Target, dihydrolipoamide dehydrogenase from Bacteroidota: MKKLFSILFMTTFLFAACEGDQGPQGPPGPPGEDGFDGIDGLGYTYEQTFNFDYFADTNTYSYFINIPDEVATVNPQADAVLVYRLEVVEDNDGNDVDTWSLIPQNFFLDEGTIQYVYNHTAGDVEVLIDGNFDLSNLDSFFVENQTFRIVVLPSDTFAEDTGINVSSYNAVMNALDLKESDVKKVEAIK

Starting binder, a nanobody (VHH) of 118 residues: QVQLQESGGGLVQAGGSLRLSCAASGTIFKIIWMGWYRQAPGKERELVAGINSGGYTLYADSVKSRFTISRDNAKNTVYLQMNSLKPEDTAVYYCAASTLREHGTRYWGQGTQVTVSS

In silico complex, binder last:
């Protein structure tokens, strides 16, 4: 059985110029303001890359992503869990750009429709692909080397309506005062 | 734990029809697959038909064109319309279901007898 771990919270406010942050971004001590039990920088966000497993009996793909011990404990009754799927696209200049799409995400293919969905417990997240045609030969673009980011929104951060656009990964990260360096990259569990 | 209630079995003459139904309850997880298996005396249990929550259906070759599976996702209920029944269709028919998160697990009904007389 997978182990459970304690959750904690984050807060703090940073200026937007943090990628060349060696400059004018005055870094007023955002981390550490709330003490260690509610400290900023707890792993509320993590990433995993994996290949989906196909289940012929149900004609579905699935993978379980464990919530790392260092991530705050998810409370399904109060915390929200958001899942974003990576697609790398090419911009007009030929550069690769990461895009993060909020799950559920639908694709309308010549064969029919597929949908990425998820569910979670306090200890894991299941990402699943369902569809209305035989998925056994679904293109590897959808099932191999798939990268997902999981963001835990603590209930005390969002007890009131904050107006956060959860469909925007960047808006959520900014609202949590998180940077790319705060994302915990987790190895696939064997 | 998923509980499955089958109904609709019985005795019918060859060439006749029956409709089986099965309702699932007792879980908070979405039922992602439902289906029917059958087992005749002295034989192994075999898949007859299955349907996933997305509407994809699969049939055993021996029942294609004669049997139709359908489901009502809102009621977690699966139906098997069996037409042009043959004595070879005589068996105990078992409802089966699978839920999210338990992909390797099938839940089983207690079975309903279908007897096709010649």
């Amino acid at each position: 059985m997978k182990k459970l771990f304690s959750i904690l919270f984050m807060t703090t406010f940073l200026f937007a110029a943090c990628e060349g942050d060696q400059g004018p971004q005055g870094p007023p001590g955002p981390p550490g303001e709330d003490g260690f039990d509610g400290i900023d920088g707890l792993g509320y966000t993590y990433e995993q890359t994996f290949n989906f497993d196909y289940f012929a009996d149900t004609n579905t793909y699935s993978y379980f992503i464990n919530i790392p011990d260092e991530v705050a404990t998810v409370n399904p009754q109060a915390d929200a869990v958001l899942v974003y799927r990576l697609e790398v696209v090419e911009d007009n200049d030929g550069n690769d750009v990461d895009t993060w799409s909020l799950i559920p995400q639908n694709f309308f293919l010549d064969e029919g429709t597929i949908q990425y969905v998820y569910n979670h417990t306090a200890g894991d997240v299941e990402v699943l692909i369902d569809g209305n045609f035989d998925l056994s030969n679904l293109d590897s673009f959808f099932v191999e080397n798939q990268t997902f980011r999981i963001v835990v929104l603590p209930s005390d951060t969002f007890a009131e309506d904050t107006g956060i656009n959860v469909s925007s990964y960047n808006a959520v990260m900014n609202a949590l005062d998180l940077k790319e360096s705060d994302v915990k990259k987790v190895e696939a569990i064997k | 734990q998923v509980q499955l209630q089958e109904s609709g079995g019985g005795l019918v003459q060859a060439g006749g029809s029956l409709r089986l139904s099965c309702a699932a309850s007792g879980t908070i997880f979405k039922i992602i697959w439902m289906g029917w298996y059958r087992q005749a005396p002295g034989k192994e249990r075999e898949l007859v038909a299955g349907i996933n929550s997305g509407g994809y259906t699969l049939y055993a070759d021996s029942v294609k064109s004669r049997f139709t599976i359908s489901r009502d996702n809102a009621k977690n209920t699966v139906y098997l319309q069996m037409n042009s029944l043959k004595p070879e269709d005589t068996a105990v028919y078992y409802c089966a279901a699978s839920t999210l998160r338990e992909h390797g697990t099938r839940y089983w009904g207690q079975g309903t007898q279908v007897t096709v007389s010649s």

The site lay mostly on target strands, which presented hydrophobic residues (F55, F64, V117, Y118, L128) among polar and acidic ones (S62, N119, D124, E126, D130). Target loops added D57, T58 and the stretch from N132 to D134. Residues are numbered sequentially along each chain, without an antibody numbering scheme. Nothing here was measured; all structures and outcomes were computed.

In the starting model, the binder's CDR1 rested on target T58 through I32 and W33. In CDR2, N52 and S53 made hydrogen bonds and Y56 lay against the loop around target F133. CDR3 engaged the strands through L100, R101 and H103, and target D57 through R106. This design was the first reference, the running best from which each variant was made and against which it was judged.

W33Q/H103Q was predicted to bind far worse than the reference and was discarded. Binder W33 had rested on target T58 and hydrogen-bonded to the backbone of D57, while binder H103 had contacted target F55 and hydrogen-bonded to S62 and E126. The variant could not be placed reliably, so its contacts are unknown. Glutamine can form hydrogen bonds but lacks a flat ring, which may have mattered at either position.

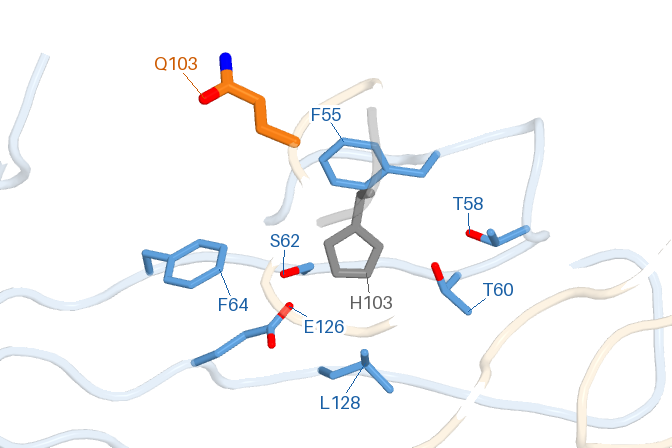
H103Q overlaid on the reference pose near target F55, S62 and E126, with the old side chain in gray, the new one in orange and target residues in blue. The close-ups each come from a single predicted structure, whose polar contacts are dashed; the text goes by what most predictions agree on, which may be fewer bonds.

For W33R/N52S, predicted binding was far weaker, and the starting design remained the reference. The mutations removed the binder's indole from target T58 and shortened the CDR2 side chain that had hydrogen-bonded to the T58 backbone. No dependable model of the complex emerged. Loss of W33 was a plausible common cause for this variant and the previous one, although a second mutation accompanied it in both.

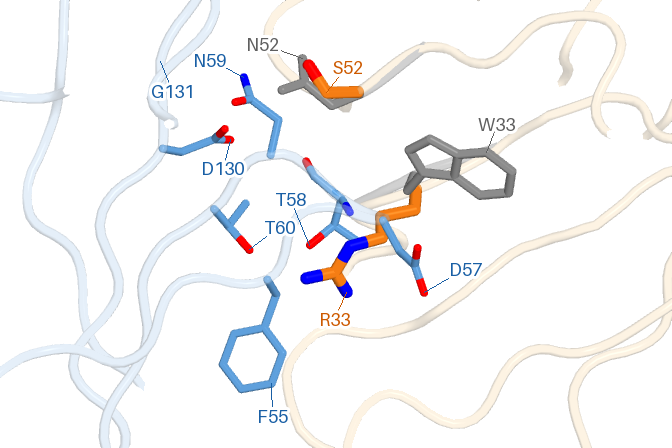
W33R/N52S superimposed on the reference pose, beside target D57, T58 and N59.

L100M, in CDR3, was predicted to bind more tightly and became the reference. Leucine had contacted only target L128, whereas methionine also lay against V117, Y118, N119 and E126. The binder shifted on the site, bringing its F29 onto target N119, its I32 onto target L128 and its K30 into a salt bridge with target D130. The longer, unbranched side chain probably fitted along the strand surface in a way that also let CDR1 settle closer.

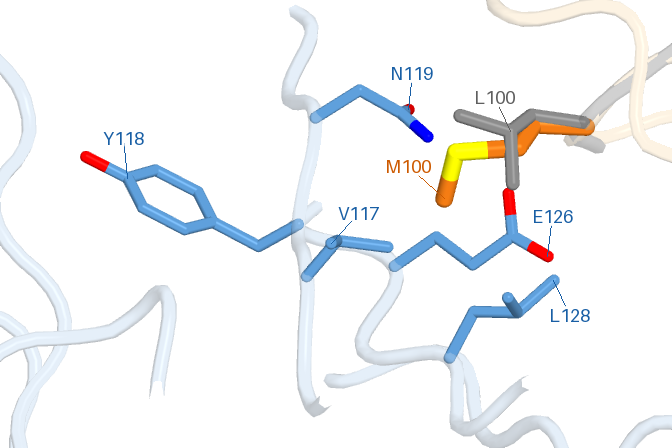
L100M among target V117, Y118, N119, E126 and L128, with the earlier binder overlaid on the new pose.

The predicted effect of K30R/T105R was positive, and both mutations were carried forward. In CDR1, R30 kept the salt bridge that lysine had made with target D130 and added contact with target V117. Binder position 105, in CDR3, had no persistent contact as either threonine or arginine. The contacts suggested a role for R30, whose broad guanidinium group can pair with a carboxylate while covering nearby surface, but the two effects were not separated.

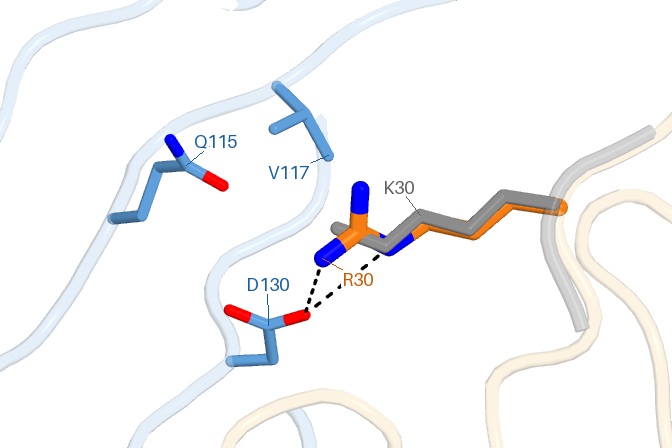
K30R with target Q115, V117 and D130.

R30N/N52I/Y56H was computed to be highly unfavorable and was dropped. In the reference, binder R30 had paired with target D130, binder N52 had hydrogen-bonded to the backbones of target N59 and G131, and binder Y56 had covered target N59, N132, F133 and D134. The variant had no trustworthy binding geometry. It gave up a positive charge, a hydrogen-bonding amide and some aromatic surface at once, and any of these losses could have contributed.

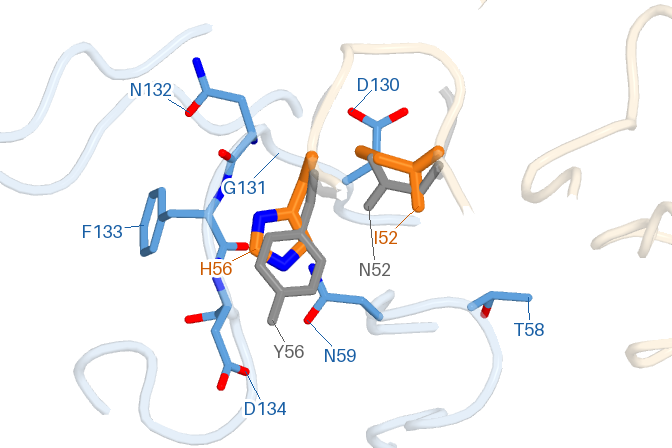
Y56H and N52I placed on the reference pose, with target N59 and D130 through D134.

F29Y/S98R/R106N left predicted binding about the same, so the reference was retained. Binder Y29 only grazed target N119, on which phenylalanine had rested. In CDR3, S98 had scarcely reached target T58, but R98 lay against D57 and T58 and formed a salt bridge with D57, while N106 lost the arginine's hydrogen bond to the D57 backbone. Elsewhere, binder N52 gained a hydrogen bond to the target T58 backbone and binder H103 lost its hold on target S62. Gains and losses may have cancelled, with one arginine taking over from another beside D57.

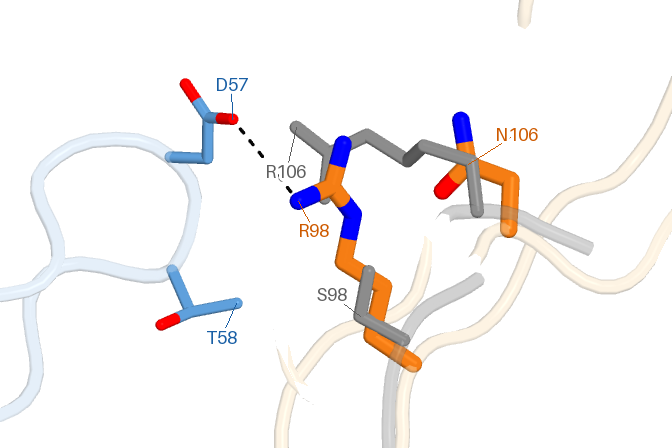
S98R and R106N next to target D57 and T58.

G54P, in CDR2, was predicted to bind more weakly and was not kept. Proline sat against target D130, G131 and N132, which glycine had only brushed, but neighboring binder S53 lost its hydrogen bond to D130. Proline restricts the backbone and has no amide hydrogen, so it may have disturbed the loop's polar interactions by more than the added contact could repay.

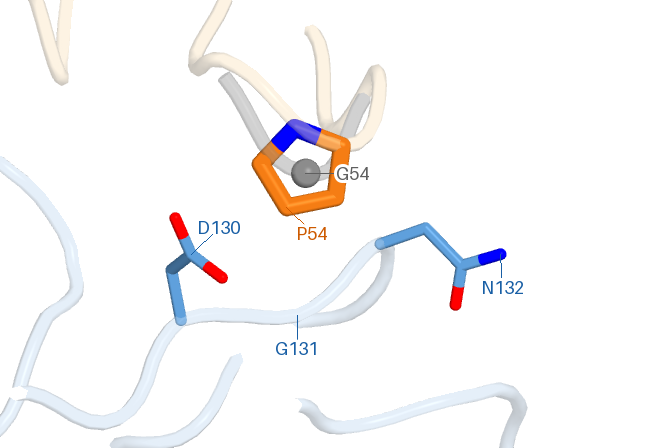
G54P facing target D130, G131 and N132.

Predicted binding was weaker for R30W/R101L, and the reference stood. Binder W30 still contacted target V117 but could not form the salt bridge with D130. Binder L101 kept contact with target F64 and N119, retained its backbone hydrogen bond to E126 and added packing against H120 and E126. However, it lost the hydrogen bond to N119 and the salt bridge with D124. Other contacts changed in both directions, with gains at binder F29 and N52 and losses at H103 and R106. Hydrophobic contact apparently did not make up for charge pairing on this acidic surface, although the cost of each mutation was not resolved.

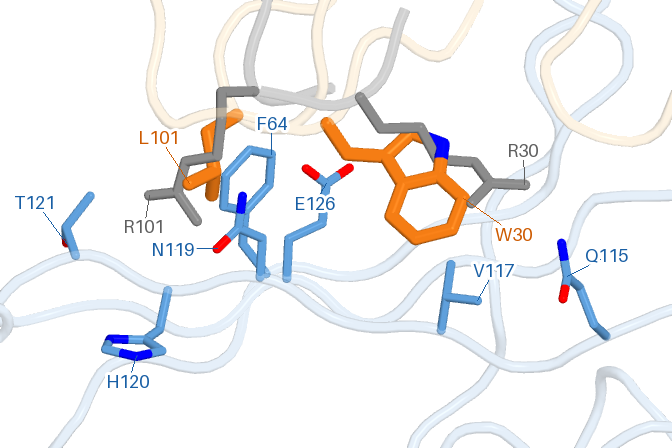
R101L and R30W with target F64, V117, N119, H120 and E126.

M100F was computed to be unfavorable, so methionine stayed. Phenylalanine retained contact with target V117, N119 and L128 but not with Y118 or E126, and binder I32 came away from target L128. A rigid ring probably followed the strand surface less closely than a flexible chain, suggesting that hydrophobic bulk alone was insufficient here.

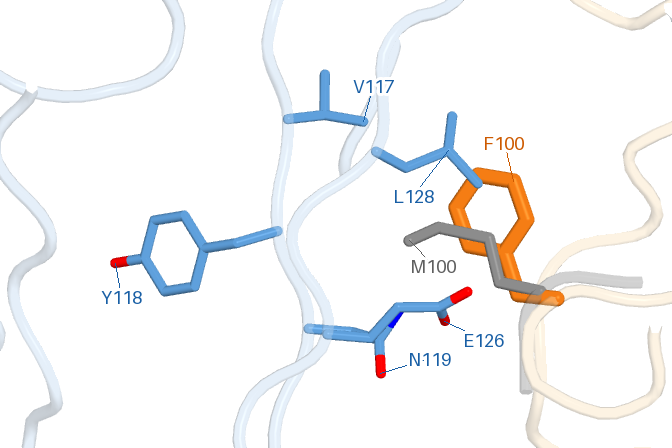
M100F against target V117, Y118, N119, E126 and L128.

I32F, in CDR1, was predicted to bind far more weakly and was set aside. Isoleucine had contacted both target T58 and L128, and with phenylalanine the binder found no reliable placement. As a single mutation, this showed the sensitivity of position 32 directly. A likely explanation is that the ring was too large for the space between those target residues.

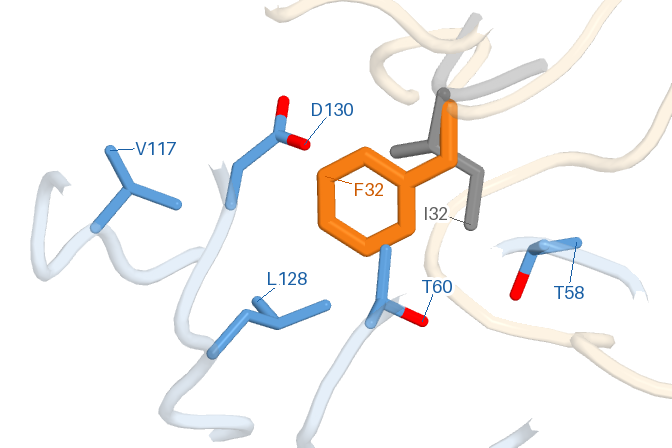
I32F near target T58, T60, V117 and L128.

The predicted effect of G55D, in CDR2, was negative, and the reference was unchanged. Both glycine and aspartate made only marginal contact with target G131 and N132. Binder N52 and G54 even gained hydrogen bonds to the target backbone, so the contacts did not explain the result. Repulsion from target D130 and D134, or loss of glycine's backbone freedom, may have been responsible.

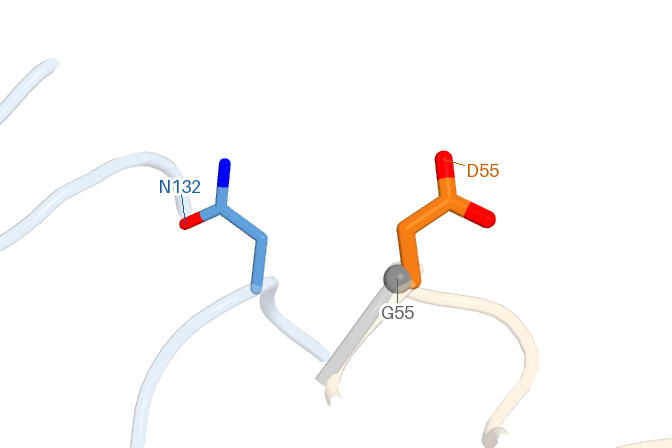
G55D beside target N132.

I28T/F29T/S53H was predicted to bind better and became the reference. Binder position 28 had no lasting contact before or after. Binder T29 only skimmed target N119, where phenylalanine had packed, and binder H53 made little contact with target D130, to which serine had hydrogen-bonded. Binder N52 gained a hydrogen bond to D130 instead. That rearrangement may have helped, but the mutated residues' own contacts did not account for the gain, and no single mutation could be credited.

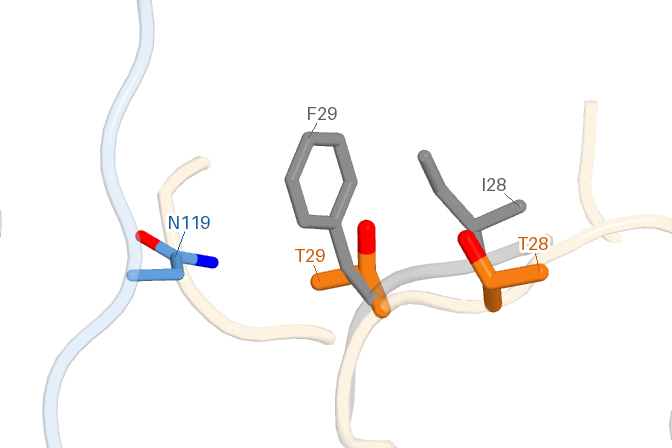
F29T and I28T with target N119.

S98A was computed to be neutral and was not adopted. Like serine, alanine at this CDR3 position lay just within reach of target T58. Binder H103 lost its packing against target S62 without evident cost. The serine hydroxyl appeared to contribute little.

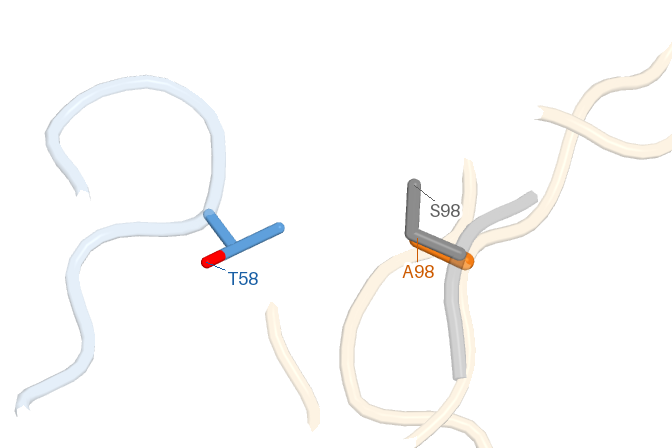
S98A near target T58.

With L58N, predicted binding was essentially unchanged, and leucine was retained. This binder position in CDR2 made no consistent contact with the target in either form, which probably explains why a polar side chain served as well as a hydrophobic one.

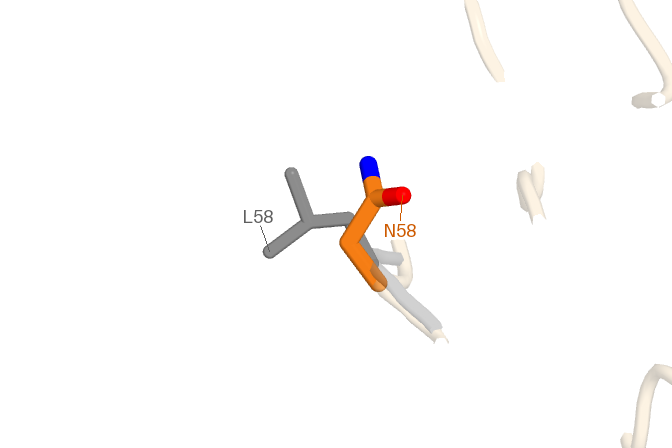
L58N on the binder, with no target residue near enough to be shown.

T29H/R30Q was predicted to bind worse and was discarded. Binder H29 lost the light contact that threonine had made with target N119. Binder Q30 gave up both the contact with target V117 and the salt bridge with D130, which it now only grazed. Binder H53 gained a hydrogen bond to D130, while M100 lost contact with target Y118. Loss of the positive charge at position 30 was the likelier cause, consistent with the variants containing R30N and R30W, though none of them isolated it.

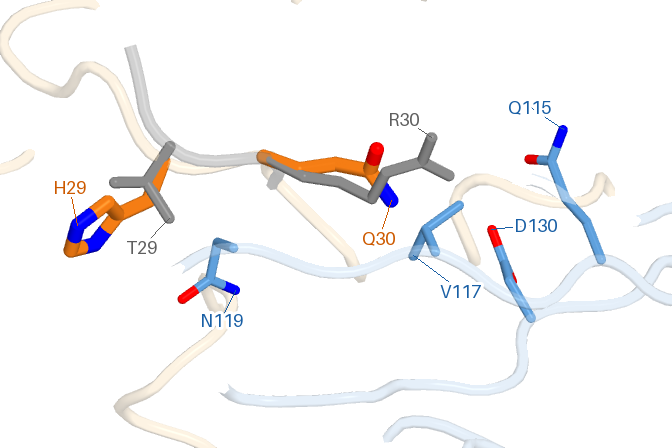
R30Q and T29H with target Q115, V117, N119 and D130.

For T29D/Y56L the predicted effect was negative, and neither mutation was kept. Binder D29 formed a hydrogen bond to target N119, which threonine had hardly reached. Binder L56 still contacted target N59, F133 and D134 but no longer N132. CDR2 also lost the hydrogen bonds from N52 to target D130 and the N59 backbone, and from the G54 backbone to D130. The tyrosine ring may have held CDR2 in position, although an added negative charge near an acidic site could also have been costly.

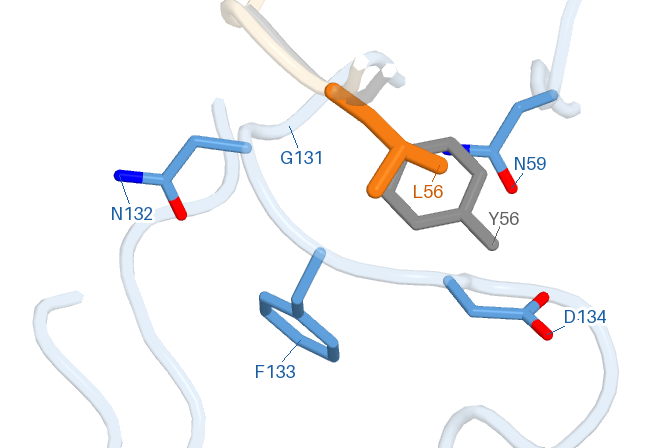
Y56L against target N59, N132, F133 and D134.

M100L, which restored the starting residue, was predicted to bind far worse, and methionine was retained. Leucine again reached only target L128, giving up V117, Y118, N119 and E126. Losses extended across the binder: I32 left target L128, N52 lost its hydrogen bond to the target N59 backbone, and R106 lost its salt bridge with target D57. A new hydrogen bond from binder H53 to target D130 did not compensate. This supported the inference that M100 helped seat the surrounding loops.

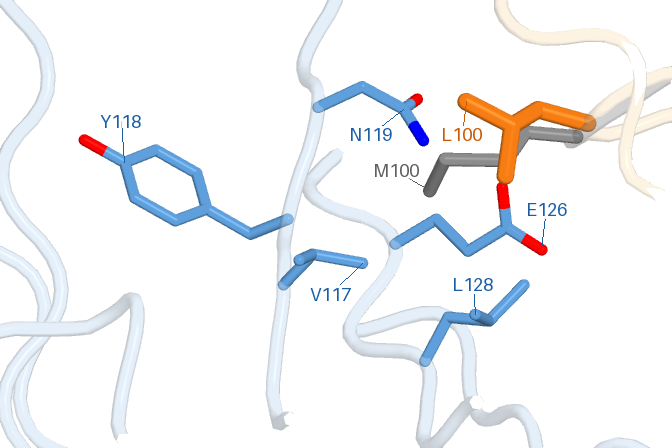
M100L with target V117, Y118, N119, E126 and L128.

The best design carried I28T/F29T/K30R/S53H/L100M/T105R. It was predicted to bind far better than the starting design, and its interface was modelled with moderate confidence.

Final sequence: QVQLQESGGGLVQAGGSLRLSCAASGTTTRIIWMGWYRQAPGKERELVAGINHGGYTLYADSVKSRFTISRDNAKNTVYLQMNSLKPEDTAVYYCAASTMREHGRRYWGQGTQVTVSS

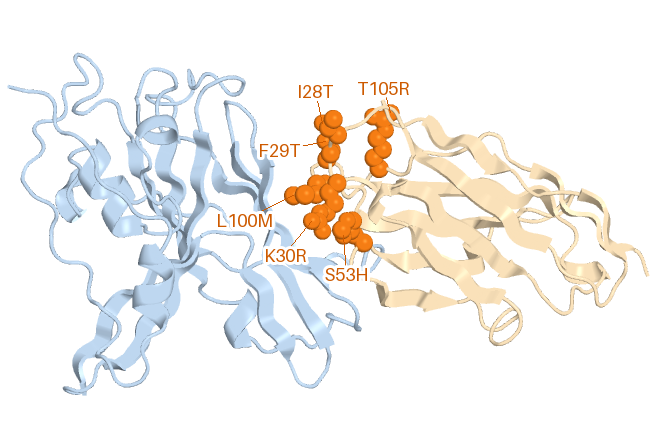
The whole final complex, with the target in pale blue, the binder in pale orange and side chains that differ from the start as orange spheres.

Overall, the predictions favored closely fitting hydrophobic side chains on the strands, with basic residues paired to the target's acids. The clearest evidence came from single mutations. Binder position 100 favored flexible methionine over leucine or phenylalanine on the surface around target V117, N119 and L128. Position 32 favored isoleucine over an aromatic ring between target T58 and L128. In CDR2, glycine was preferred to proline at 54, where the backbone hydrogen-bonded to target D130, and to aspartate at 55.

Evidence from combined mutations was less direct. It favored arginine at binder positions 30 and 101, paired with target D130 and D124, and a hydrogen-bonding asparagine at 52. It also favored keeping the binder's rings: W33 on target T58, Y56 on the loop from N132 to D134, and H103 beside F55, S62 and E126. Binder R106 paired with target D57, though a variant with arginine at 98 instead fared similarly, and positions 58 and 98 tolerated the substitutions tried. The predictions weighed against neutralizing R30 or R101, shrinking the contacting rings, and placing phenylalanine at 32 or 100.